# A helical minibinder against activating signal cointegrator 1 complex subunit 3

The starting design was a 73-residue minibinder that set its first and third helices against a helical segment of activating signal cointegrator 1 complex subunit 3. All structures and binding effects here are model predictions, and experiments might disagree.

Target: MALPRLTGALRSFSNVTKQDNYNEEVTDLQLKRSKLHEQIVGLDLTWMKIVKFLNEKLEKSEMQSVNEDLKDILQAAKQIGIVLLFFLNH

Starting design: MSKSPHEIIWEIEKGGLQEMAKYAKLPKLKKVFENSIKKKEEYLKNNPNLSDEEKIKALIDMDDDLLKALQSL

Computed backbone of the complex, before any changes:
Amino acid sequence: MALPRLTGALRSFSNVTKQDNYNEEVTDLQLKRSKLHEQIVGLDLTWMKIVKFLNEKLEKSEMQSVNEDLKDILQAAKQIGIVLLFFLNH
Amino acid sequence: MSKSPHEIIWEIEKGGLQEMAKYAKLPKLKKVFENSIKKKEEYLKNNPNLSDEEKIKALIDMDDDLLKALQSL
Repeated sequence: MALPRLTGALRSFSNVTKQDNYNEEVTDLQLKRSKLHEQIVGLDLTWMKIVKFLNEKLEKSEMQSVNEDLKDILQAAKQIGIVLLFFLNH
Repeated sequence: MSKSPHEIIWEIEKGGLQEMAKYAKLPKLKKVFENSIKKKEEYLKNNPNLSDEEKIKALIDMDDDLLKALQSL
């Protein structure tokens, strides 16, 4: 087995590795939070596009047979966006 | 909080999609919302071991698919 000098080197490697792992864990948590924030923003943007499309159809009356349905559907779609933003901030 | 972010996001979206399907009286429009729910539920059920990030990315992609389906009606 290794000499005492090698044992000391192994402790030093372990300490350096533990320090690097701690720093990587903190950085990794920061990246995960930033990525989650980015993904929720992306979800909200997609739902804003859906709301915009439904609102355009309602205003143009191109789907006359569903105009009343579109008002309720539009409100439900807007609520998704609002609740997603609330989740993002809490 | 015991729920993961993708579970919270899906709960929010599923609730809204179920309301939209309920309000949609035209069968084709109702089907678009119902299919979106089914697609997302099947995907998550069939891919339980994906990371939270990967599951949320899939939800985003399937929301884009929903927009495209609505635009094609």

Binder helix 1 covered a hydrophobic surface including target Ile80, Leu84 and Phe87, while helix 3 ran from target Lys35 to Phe53. Both met target Trp47. Each mutant was made from, and compared with, the best design so far; substituted residues are always the binder's.

## Around target Thr46 and Trp47

The first mutant changed Asp64, which only grazed target Thr46, to Glu. Predicted affinity stood above that of the starting design, and Glu64 was kept. It hydrogen-bonded to Thr46 and formed a salt bridge with target Lys49, probably because the extra methylene brought the carboxylate within reach.

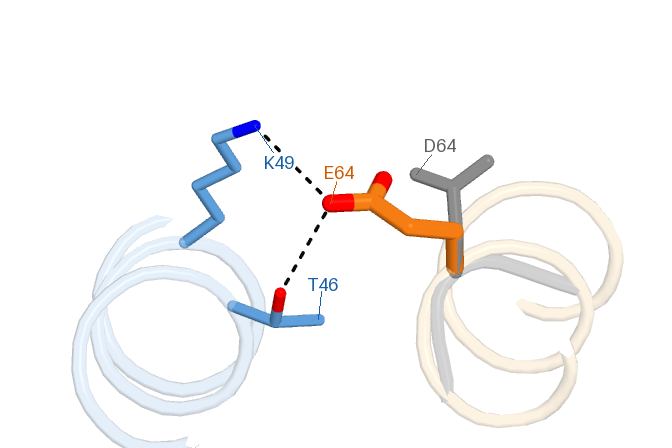
Asp64 to Glu beside target Thr46 and Lys49, with the old side chain gray, the new one orange and target residues blue. In every panel, a dashed line is a polar contact in that particular model; only those that persist from model to model count as bonds in the text.

Leu17 to Ile and Ile56 to Val altered residues resting on target Trp47 and Gln39, respectively. The pair is worth a look because it impaired predicted binding. Both contacts survived, but binder Ile12 and Met20 lost target Ile80. A β-branched residue at 17 may have unsettled helix 1.

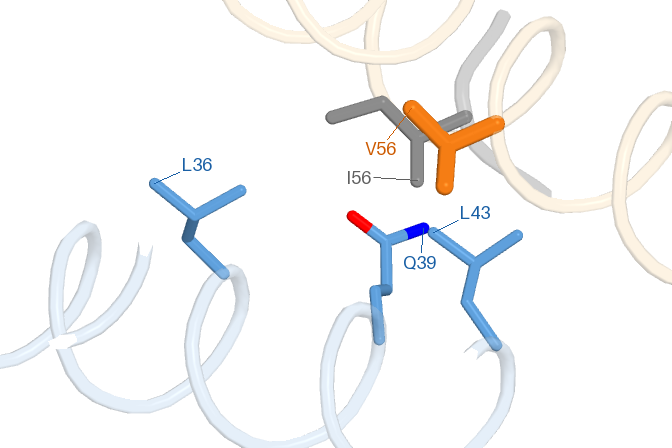
Ile56 to Val near target Leu36, Gln39 and Leu43.

Met20 to Tyr came with Gln71 to Phe. The methionine had nestled among target Trp47, Ile73, Ala76, Ala77 and Ile80, and the glutamine against target Phe53. All told, this mutant was predicted to bind far more weakly, and could not be placed reliably. Perhaps a rigid ring did not fit where flexible methionine had, though neither change was tried alone.

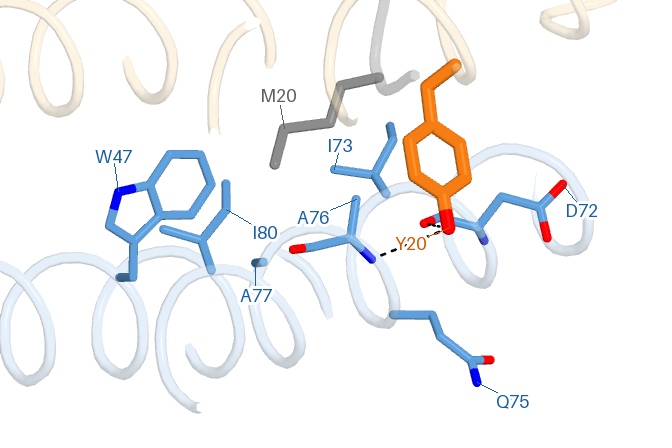
Met20 to Tyr among target Trp47, Ile73, Ala76, Ala77 and Ile80.

Next were Glu19 to Ser, at the fringe of target Ala76, and Gln71 to Val, against target Phe53. Predicted affinity stood about level with the best design so far, which was retained. Contacts hardly changed, suggesting that neither original side chain was essential.

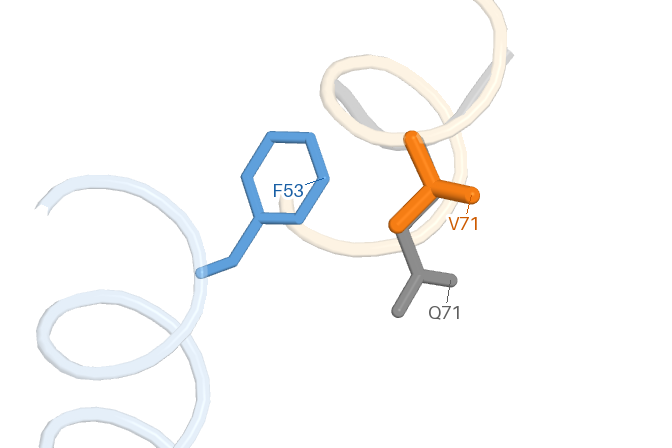
Gln71 to Val beside target Phe53.

## Along target Gln39 and Leu43

Glu13 to Thr replaced a hydrogen-bond partner of target Trp47, and Ile60 to Ala a residue lying on target Gln39 and Leu43. This pair merits attention because it improved predicted binding; both were carried forward. Thr13 made only glancing contacts and Ala60 kept Leu43, while binder Ile9 and Ile56 gained target Ile40. Smaller side chains may have let the helices settle differently, but the credit cannot be divided.

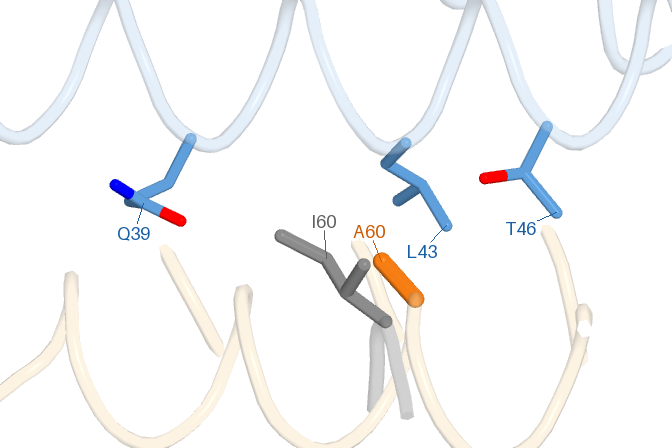
Ile60 to Ala near target Gln39, Leu43 and Thr46.

Ile9 to Tyr was combined with Glu53 to Arg. Ile9 had touched target Ile40, Leu84 and Phe87, while Glu53 by now only skirted the area around target Lys35. Overall, modelled binding was far weaker, with no dependable arrangement of the complex. Crowding by tyrosine or repulsion between arginine and lysine could be responsible.

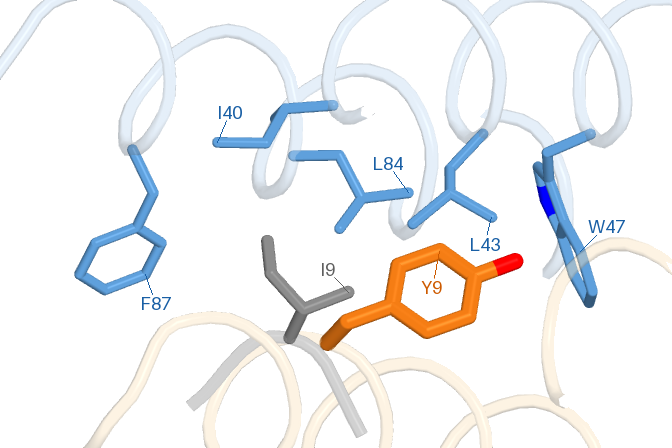
Ile9 to Tyr among target Ile40, Leu43, Leu84 and Phe87.

## From target Phe53 to the Asp72 edge

Leu67, which lay against target Lys49, Ile50 and Phe53, was changed to Asn. Predicted affinity fell far below that of the best design so far, and the binder's position became uncertain. A short polar amide was presumably a poor cover for this greasy patch.

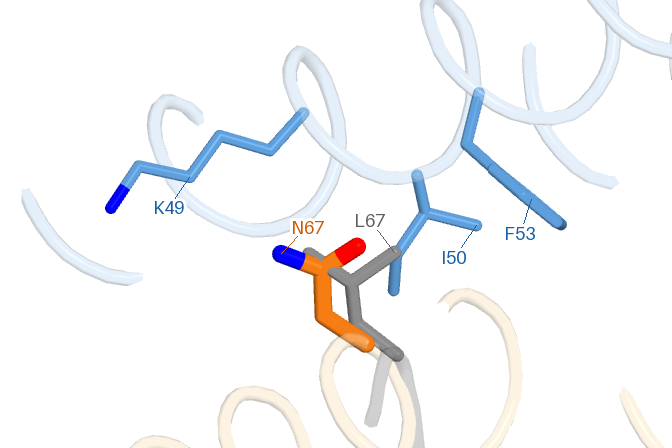
Leu67 to Asn facing target Lys49, Ile50 and Phe53.

Tyr23 to Ser removed a ring from target Asp72, while Asp63 to Asn altered a hydrogen-bond partner of target Trp47. The combination is notable because it severely impaired predicted binding. Asn63 hydrogen-bonded to target Thr46 instead, and binder Lys25 lost its salt bridge to target Asp69. The carboxylate may have been the better acceptor for the indole NH.

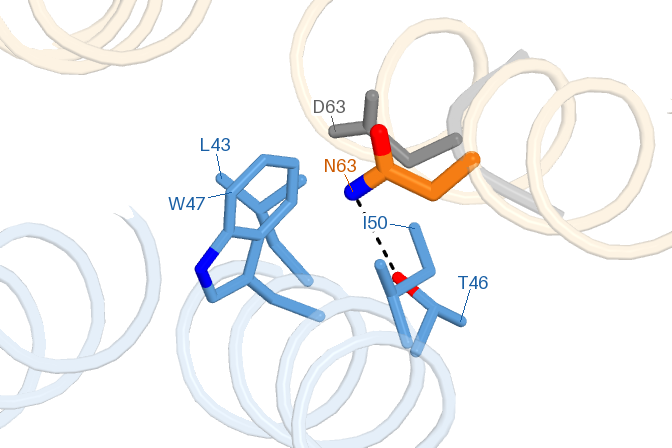
Asp63 to Asn near target Thr46, Trp47 and Ile50.

Tyr23 to Ser, again by target Asp72, was then paired with Ile56 to Val, at a site touching target Gln39, Ile40 and Leu43. All told, this mutant was predicted to bind more strongly and became the best design so far. Ser23 made little contact, Val56 exchanged Leu43 for target Leu36, and binder Asp52, Glu53 and Asp63 gained contacts, as though helix 3 had seated more snugly. This points to Asn63 and Ile17 as the likelier liabilities in the earlier pairs, although partners and backgrounds differed.

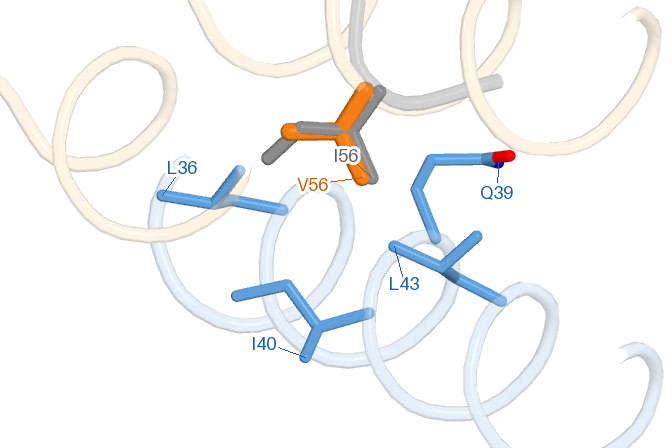
Ile56 to Val among target Leu36, Gln39, Ile40 and Leu43.

## Target Ile73 and the central surface

Phe33 to Trp enlarged a residue touching target Ile73, and Leu67 to Thr shortened the one on target Lys49, Ile50 and Phe53. Computed affinity stood far below the best design so far, and no trustworthy complex emerged. Losing the leucine could explain this, leaving tryptophan's effect unknown.

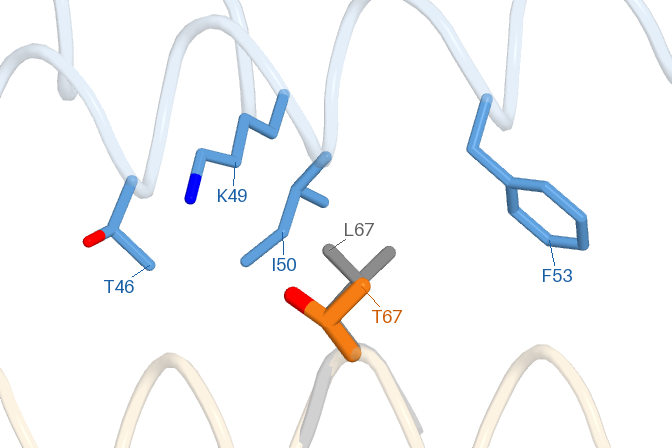
Leu67 to Thr, laid onto the earlier design's pose, near target Lys49, Ile50 and Phe53.

Leu17, on target Trp47, became Phe, while Ala24, just brushing target Asp69 and Ile73, became Leu. These substitutions deserve a look because they impaired predicted binding. Phe17 added target Ile80 and Leu24 met both its neighbours more fully, but binder Met20 lost target Trp47 and Ala77. The added bulk may have displaced the methionine.

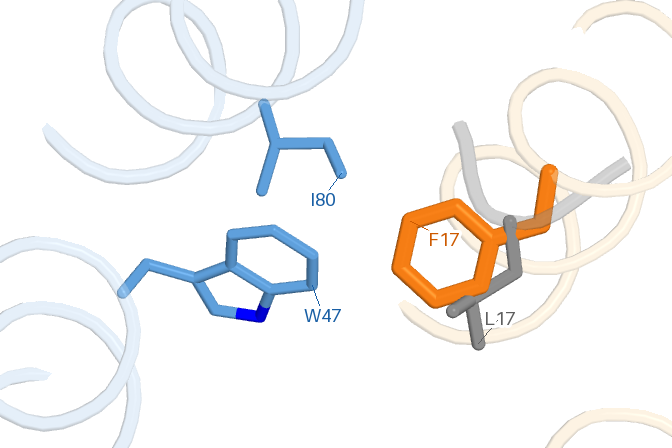
Leu17 to Phe beside target Trp47 and Ile80.

## The target helix facing binder helix 3

Glu64, partner to target Thr46 and Lys49, was changed to Phe. On balance, the mutant was predicted to bind far more weakly, without a well-defined placement. A phenyl ring can supply neither the hydrogen bond nor the salt bridge, which probably explains the loss.

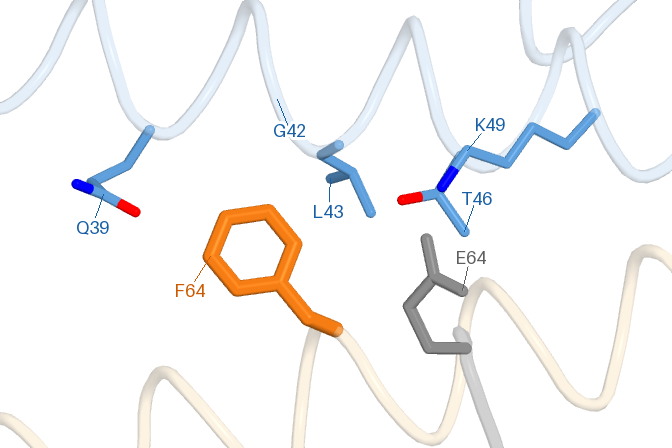
Glu64 to Phe, laid onto the earlier design's pose, near target Thr46 and Lys49.

Ala60 to Lys lengthened a residue touching target Leu43. Predicted affinity stayed about level with the best design so far, so alanine remained. Lys60 hydrogen-bonded to target Gln39 and touched Gly42 and Leu43, but the cost of ordering a flexible chain may have offset this.

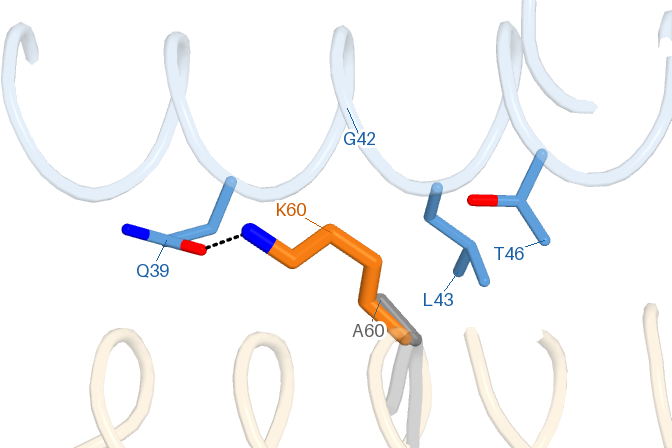
Ala60 to Lys near target Gln39, Gly42 and Leu43.

Ala60 to Ser probed the same contact with target Leu43. It is of interest because it hardly moved predicted binding, and it was not kept. Serine preserved the contact, so the site seemed tolerant of polarity.

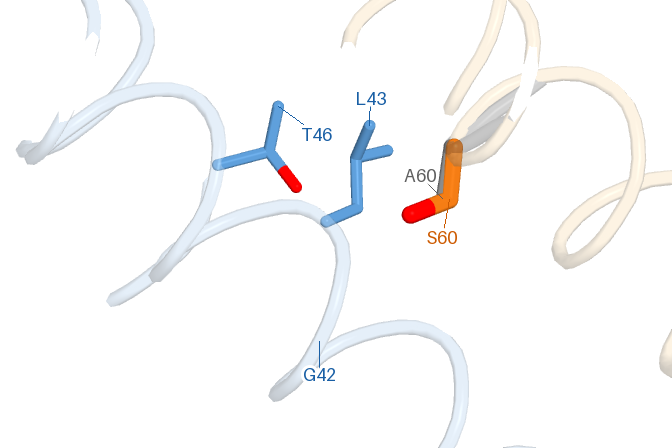
Ala60 to Ser near target Gly42, Leu43 and Thr46.

Glu53 to Ile, against target Lys35, Leu36 and Gln39, accompanied Glu64 to Lys, at target Thr46 and Lys49. All told, predicted binding was far weaker and the docking unreliable. Lys64 would face a like charge in Lys49, a plausible cause, though Ile53 may have contributed.

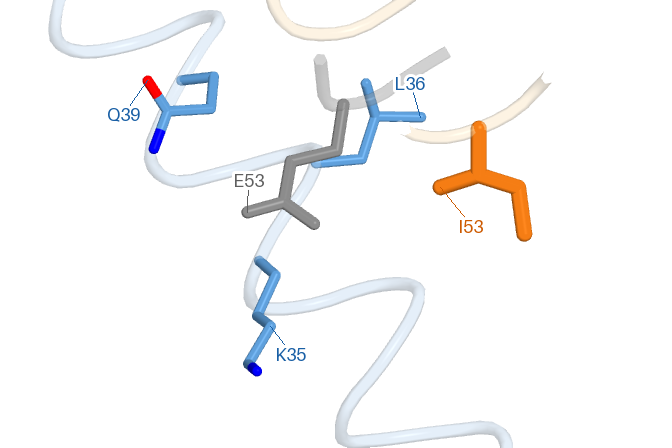
Glu53 to Ile, laid onto the earlier design's pose, near target Lys35, Leu36 and Gln39.

Leu66 to Tyr changed a neighbour of target Trp47, and Leu67 to Ala trimmed the contact with target Lys49, Ile50 and Phe53. Modelled affinity stood far below the best design so far, with no convincing binding mode. Alanine probably left the patch uncovered; tyrosine's share was not isolated.

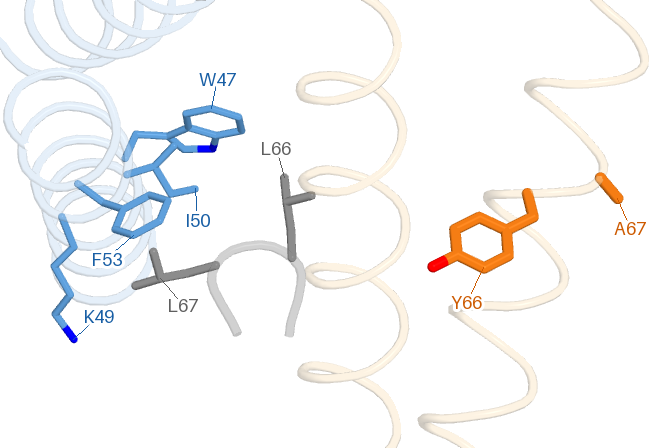
Leu66 to Tyr and Leu67 to Ala, laid onto the earlier design's pose, near target Trp47, Lys49, Ile50 and Phe53.

## Near target Leu36

Pro5, against target Leu36, was changed to Gln. The substitution is worth noting because it left predicted binding about the same, and proline stayed. Gln5 kept Leu36 and added target Phe87, apparently too peripheral a contact to matter.

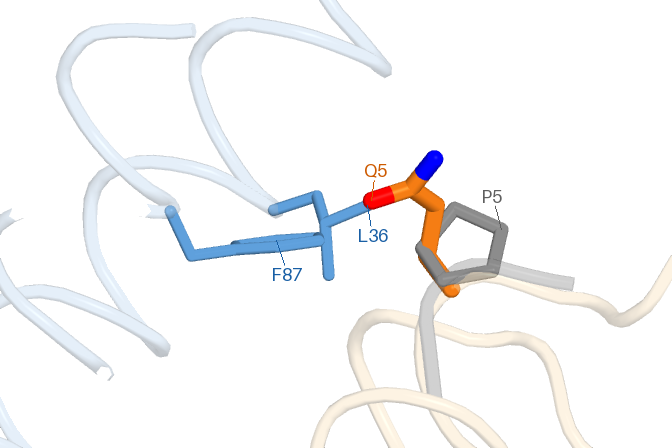
Pro5 to Gln beside target Leu36 and Phe87.

## What this target wants

The best design overall carried Glu13 to Thr, Tyr23 to Ser, Ile56 to Val, Ile60 to Ala and Asp64 to Glu. It had a confidently modelled interface and was predicted to bind far better than the start.

Final design: MSKSPHEIIWEITKGGLQEMAKSAKLPKLKKVFENSIKKKEEYLKNNPNLSDEEKVKALADMDEDLLKALQSL

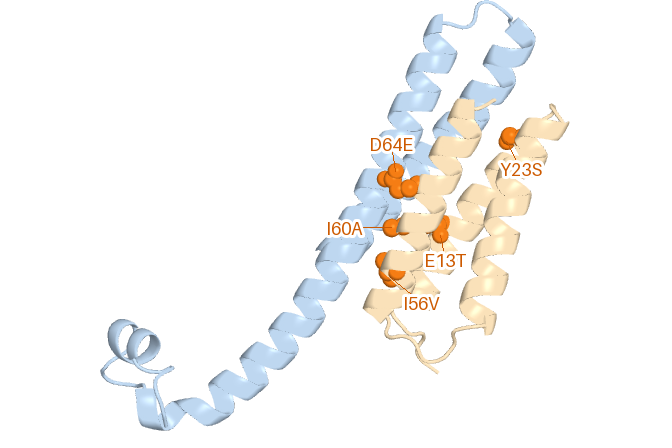
The final complex, with the target pale blue, the binder pale orange and side chains that differ from the start as orange spheres.

The predictions favor binder Leu67 over target Ile50 and Phe53, and Glu64 reaching target Thr46 and Lys49; single substitutions support both. Less directly, they favor Asp63 accepting a hydrogen bond from target Trp47, with Leu17, Met20 and Leu66 around that ring and Ile9 against target Ile40, Leu84 and Phe87.

Smaller side chains at binder 13, 23, 56 and 60 were favored in pairs, while 5, 19, 60 and 71 tolerated some variation. The predictions argue against short or polar residues at 67 and against aromatic or positive ones at 64. They also caution, on paired evidence only, against aromatic bulk at 9, 17, 20 and 66.